# Antibody Fv design against a STAS/SEC14 domain-containing protein

The target is a STAS/SEC14 domain-containing protein from Cytophagales.

Target sequence: MTLISTVTTFRRPDGHVFLTAERNRTEGWIHARWSGVQTLDTVRQGGLAYVQMLREEPCSKLLNDHSELVGRFTDANDWIAQVWTPQILQAGLRYFAQVLSPGIFGQMSIQDLHQRIEGVFELKMFSDVEEAKAWLRSVD

Starting Fv: VH: QVQLQESGAGLVKPSETLSLTCGVAGGSISSDGWSWIRQPPGKGLEWIGEIYYIGVANYNPSLKSRVTISVDTSKSQFSLKLSSVTAADTAVYYCARLTDDLDDGIAIDYWGQGTLVTVSS VL: DIQMTQSPSILSASVGDRVTITCRASQSIDTELAWYQQKPGKAPTLVIYDASKLYSGVPSRFSGTESGTEFTLTISSLQPDDFATYYCQQLLLTPLTFGQGTKLEIK

Every structure and binding outcome here is computed, and none is measured.

## Contacts on and around the target helix

The first mutant combines H:D32T and H:V56R (H: and L: mark the binder's heavy and light chains, target residues have no prefix, and each chain is numbered sequentially). In the starting design, H:D32 makes a backbone hydrogen bond to Q111, and H:V56 rests against L100. The mutant shows reduced predicted binding and is set aside. Its pose is too uncertain to assign contacts. A long, charged arginine may be a poor neighbor for a leucine, but either substitution could be responsible.

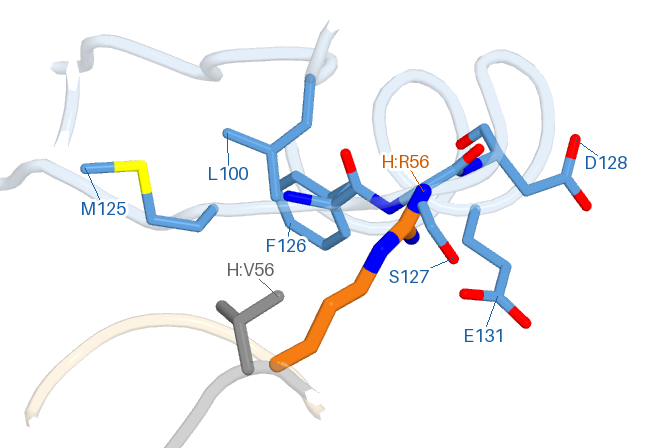
H:V56R is laid onto the earlier design's pose near L100, M125 and F126, with the old side chain gray, the new one orange and target residues blue. Throughout, dashed lines are the polar contacts of just the one model drawn; the text follows the consensus of the predictions, so the two can differ.

H:L98W and L:E32I replace a CDR-H3 leucine that touches I104 and a CDR-L1 glutamate that lies against F105. When both are applied, binding should weaken, so the starting design stays. No reliable pose emerges. Tryptophan may be too bulky for the space beside I104, although this pair alone cannot show that.

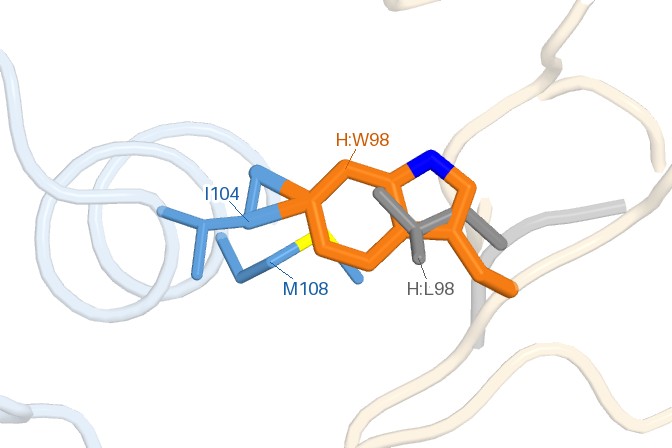
H:L98W is shown with target residues I104 and M108.

L:L92S changes a CDR-L3 residue whose backbone hydrogen-bonds to the backbone of I104. There is reason to expect that it makes binding neither stronger nor weaker, and it is not kept. The serine only grazes G103 and I104, and elsewhere H:Y53 loses its hydrogen bond to H114. The leucine side chain seems to contribute little, as might be expected where the original contact runs through the main chain.

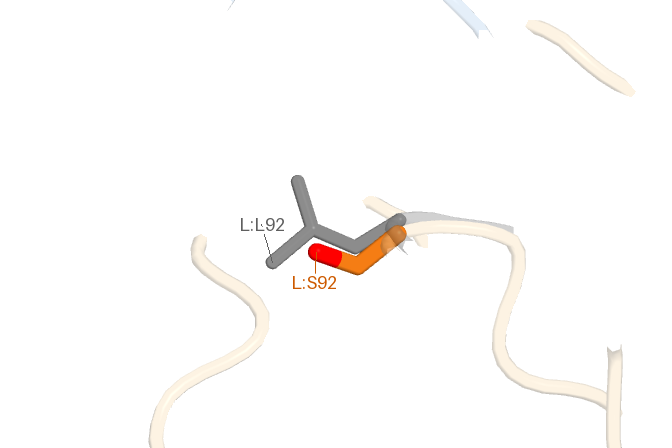
L:L92S is shown with no target residue near enough to draw.

H:Y53H alters a CDR-H2 tyrosine that lies against Q111 and Q115 and hydrogen-bonds to H114. The mutant shows essentially unchanged binding in the prediction, and the tyrosine stays. Histidine keeps the packing against both glutamines but lacks the bond to H114. This suggests that a ring covering the helix matters more here than that particular hydrogen bond.

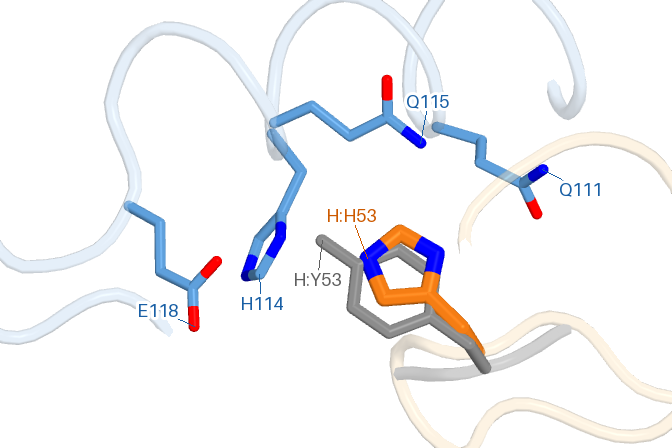
H:Y53H is shown with Q111, H114, Q115 and E118.

H:G33Q and H:G105W add side chains to glycines, the first in faint contact with M108 and Q111, the second with R72. With these applied, the hold on the target is expected to weaken, and neither is adopted. The model cannot place this mutant with confidence. Either glycine may provide clearance, or a backbone shape that larger residues cannot easily take.

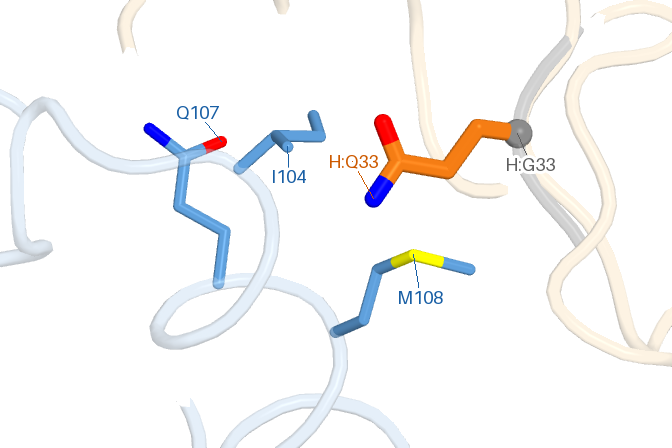
H:G33Q is shown with I104, Q107 and M108.

The next mutant pairs H:D32G with L:E32I, revisiting the aspartate whose backbone bonds to Q111 and the glutamate beside F105. There is reason to expect stronger binding from this pair, and it becomes the best design so far. H:G32 keeps the backbone bond, L:I32 sits against F105, and H:D104 gains a salt bridge to R72.

Isoleucine plausibly suits a phenyl ring better than a carboxylate does, and shedding negative charge may also help, but the substitutions are not tested separately. Since L:E32I is tolerated here, H:L98W becomes the likelier cause of the earlier loss.

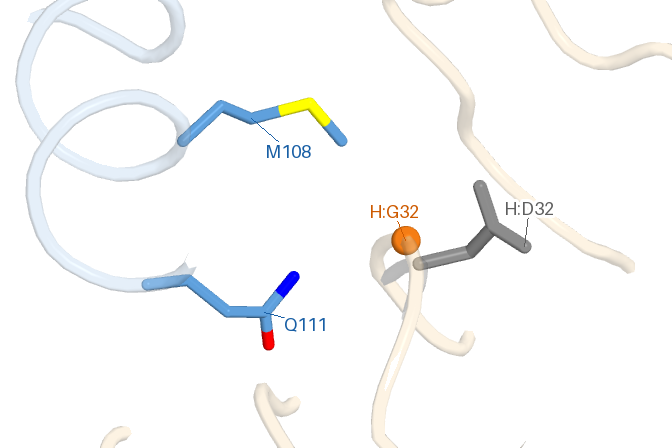
H:D32G is shown with M108 and Q111.

## CDR-H2 and CDR-L3

On this new background, H:Y52N and L:L91V shorten a tyrosine that spans Q107, M108 and Q111 and a leucine that just reaches I104. The mutant shows lower predicted binding and is dropped. Neither new residue holds a consistent contact with the target, and H:Y53 loses a backbone hydrogen bond to Q111. Removing the broad tyrosine ring is the more obvious explanation, though the light-chain substitution may contribute.

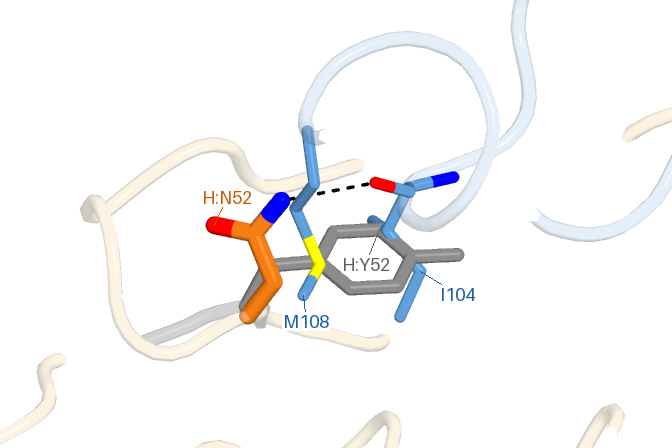
H:Y52N is shown with I104 and M108, with the old binder laid onto the new pose.

H:I54F puts an aromatic ring in place of an isoleucine that contacts H114 and M125. When it is applied, predicted binding strengthens greatly, and this mutant becomes the best design so far. Phenylalanine retains those partners and also reaches L100 and Q111. The gain belongs to this substitution alone, and it comes even though H:Y53 loses its backbone bond to Q111. The larger, flat side chain probably fills the space between the target's helix and strand more completely.

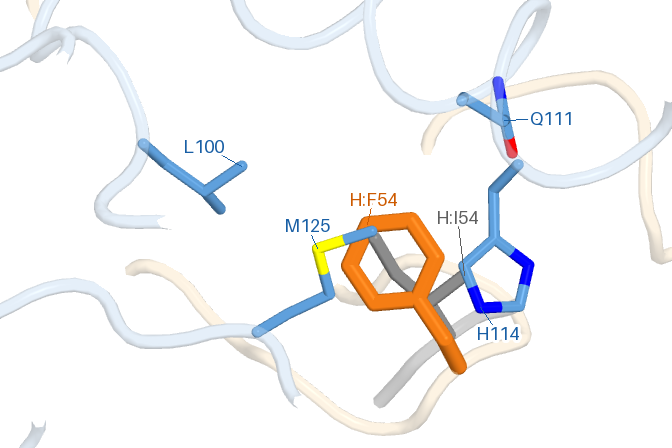
H:I54F is shown with L100, Q111, H114 and M125.

H:G32V and L:L92H change the glycine bonded through its backbone to Q111 and a leucine that, in the current model, only skims P102, G103 and I104. There is reason to expect that they make binding weaker, and both are discarded. Valine keeps the backbone bond and histidine skims the same residues, but H:L98 no longer packs against I104. The direct contacts do not explain the decline, which may reflect a shift in the neighboring loops.

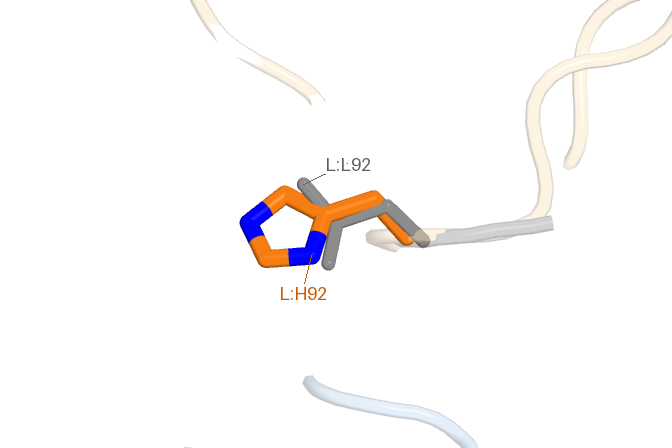
L:L92H is shown without target residues, as none lies close enough.

H:Y53K replaces a tyrosine that now lies across Q111, H114 and Q115, with hydrogen bonds to H114 and the backbone of Q115. This mutant shows reduced binding in the model, so the tyrosine is retained. Lysine forms a salt bridge with E118 and a backbone bond to Q111, while H:Y52 loses its hydrogen bond to Q107 and H:I106 loses contact with M108. The new charge pair apparently cannot make up for the ring's packing, which fits the earlier tolerance of histidine.

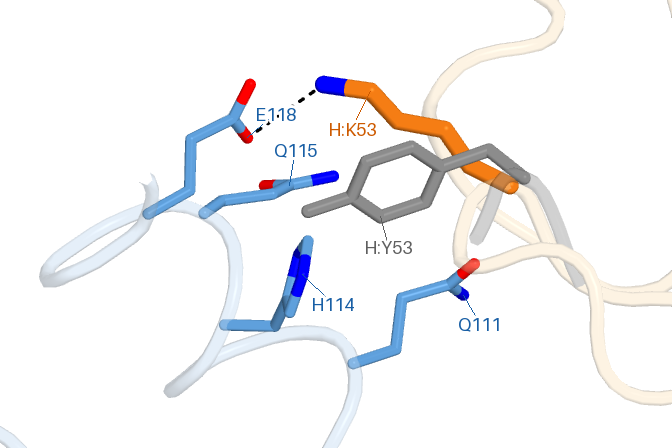
H:Y53K is shown with Q111, H114, Q115 and E118.

H:F54T and L:L93R replace the phenylalanine seated among L100, Q111, H114 and M125 and a leucine resting on P102. When they are applied, binding is predicted to weaken sharply, and the pair is rejected. The Fv takes a different pose, in which threonine scarcely reaches Q111, while arginine still contacts P102 and forms a salt bridge with E68. Given the effect of H:I54F, losing the ring is probably the main cost, although the second substitution and the altered pose leave this uncertain.

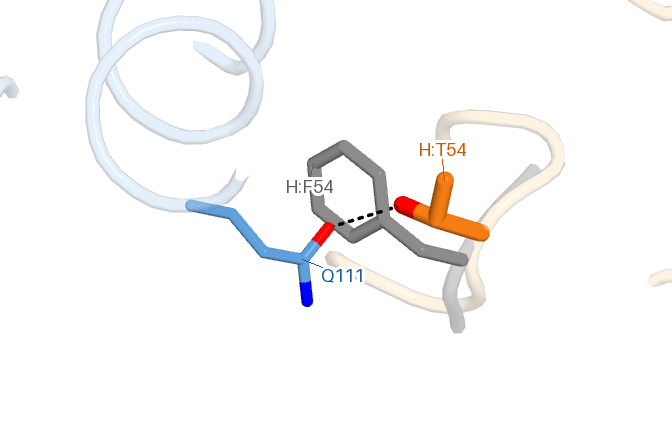
H:F54T is shown with Q111, with the old binder laid onto the new pose.

H:G32D and L:T94V restore the original aspartate at the backbone contact with Q111 and replace a threonine that touches I104. There is reason to expect about the same binding as in the best design so far, which stays as it is. The bond to Q111 persists, and valine keeps the I104 contact while adding packing and a main-chain hydrogen bond with P102. These extra contacts bring no net predicted benefit. Either both substitutions are nearly neutral, which would point to L:E32I as the source of the earlier gain, or their effects cancel.

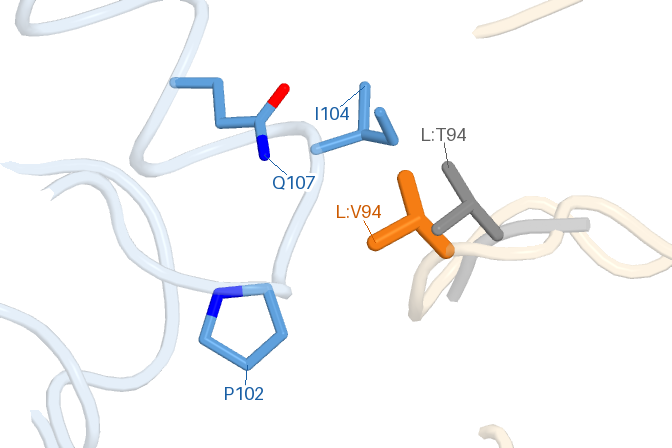
L:T94V is shown with P102, I104 and Q107.

## The heavy-chain loops near M125, R72 and E118

H:V56I enlarges a valine that contacts L100 and M125, and H:G105P constrains a glycine that brushes R72 and F105. The mutant shows greatly reduced predicted binding and is not carried forward. Isoleucine has the same partners as valine, and proline still brushes R72, so the contacts do not account for so large a drop. Proline may distort CDR-H3, or isoleucine may crowd its site. Both positions also appear in earlier unfavorable pairs, but neither is changed alone.

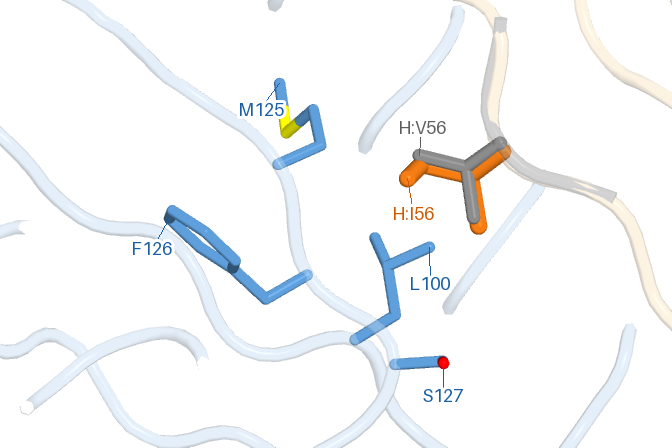
H:V56I is shown with L100, M125, F126 and S127.

H:S30R and H:S31R replace adjacent CDR-H1 serines. The first packs against Q115 and makes a backbone hydrogen bond to it, while the second lightly touches Q111. With both applied, binding is expected to strengthen, making this the best design so far. H:R30 keeps the backbone bond and adds a salt bridge to E118, whereas H:R31 only grazes Q111 and Q115. The salt bridge is a plausible cause, though H:R31 may also help through its charge. Unlike H:Y53K, this mutant reaches E118 without giving up an aromatic contact.

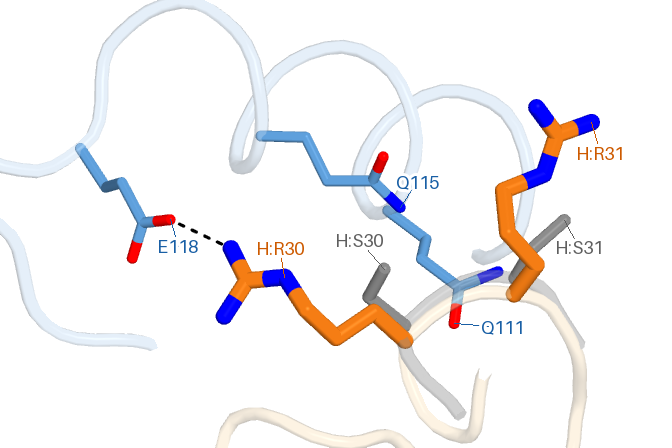
H:S30R and H:S31R are shown with Q111, Q115 and E118.

H:E50A and H:F54K change a glutamate in marginal contact with I104 and Q107 and the phenylalanine that meets L100, Q111, H114 and M125. There is reason to expect far weaker binding, and neither is kept. Alanine only just reaches I104, and lysine finds no stable partner. H:Y52 also loses its hydrogen bond to Q107, and H:Y53 loses its bonds to H114 and the Q115 backbone. A charged side chain probably cannot occupy the ring's largely nonpolar site, which would unsettle the rest of CDR-H2, though H:E50A may add to the loss.

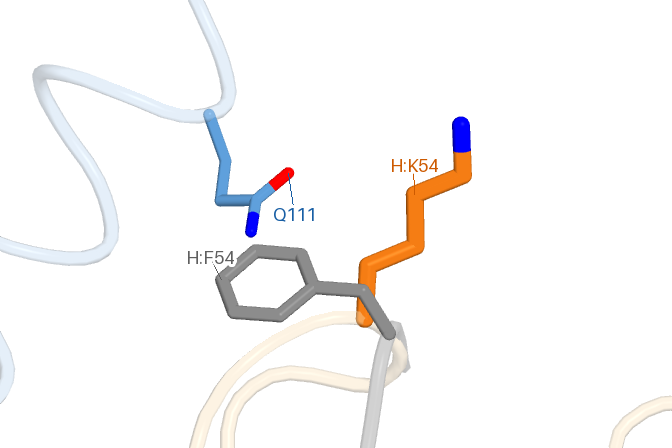
H:F54K is shown with Q111, with the old binder laid onto the new pose.

## The assembled interface

The best design overall carries H:S30R, H:S31R, H:D32G, H:I54F and L:E32I. Its predicted binding is far better than that of the starting design, and its interface is modelled with confidence.

Final Fv: VH: QVQLQESGAGLVKPSETLSLTCGVAGGSIRRGGWSWIRQPPGKGLEWIGEIYYFGVANYNPSLKSRVTISVDTSKSQFSLKLSSVTAADTAVYYCARLTDDLDDGIAIDYWGQGTLVTVSS VL: DIQMTQSPSILSASVGDRVTITCRASQSIDTILAWYQQKPGKAPTLVIYDASKLYSGVPSRFSGTESGTEFTLTISSLQPDDFATYYCQQLLLTPLTFGQGTKLEIK

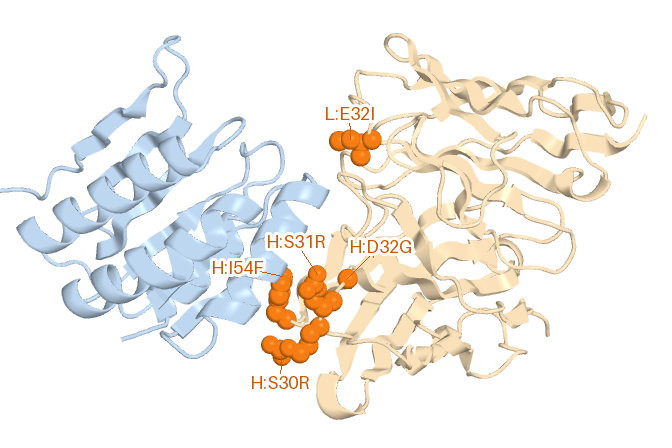
The final complex is shown with the target pale blue, the binder pale orange and the side chains that differ from the start as orange spheres.

## What this target wants from a binder

The predictions favor aromatic residues in CDR-H2 against the target's helical stretch from Q107 to Q115. The clearest preference is for phenylalanine at H:54, where it spans L100, Q111, H114 and M125. H:53 favors a ring, with histidine about as good as tyrosine. H:Y52 appears worth keeping on the evidence of a paired mutant. Beside them, H:V56 covers L100, M125 and F126, and H:N58 hydrogen-bonds to Q107.

Around I104, F105 and M108, the favored design places medium-sized nonpolar side chains: H:L98, H:I106, L:I32 and L:L96, with L:L93 on nearby P102. Its salt bridges flank this patch and the aromatic one, joining H:D104 to R72 and H:R30 to E118. These roles rest on modelled contacts and paired substitutions. H:32 and L:92 engage the target through their backbones, though that does not make every side chain acceptable there.

The predictions disfavor trading the CDR-H2 rings for small polar or charged residues, even when a new salt bridge appears. With less certainty, because they come from pairs, they also argue against extra bulk at H:56 or H:98 and against replacing H:G33 or H:G105. They favor preserving the aromatic and nonpolar packing and adding complementary charge at its edge.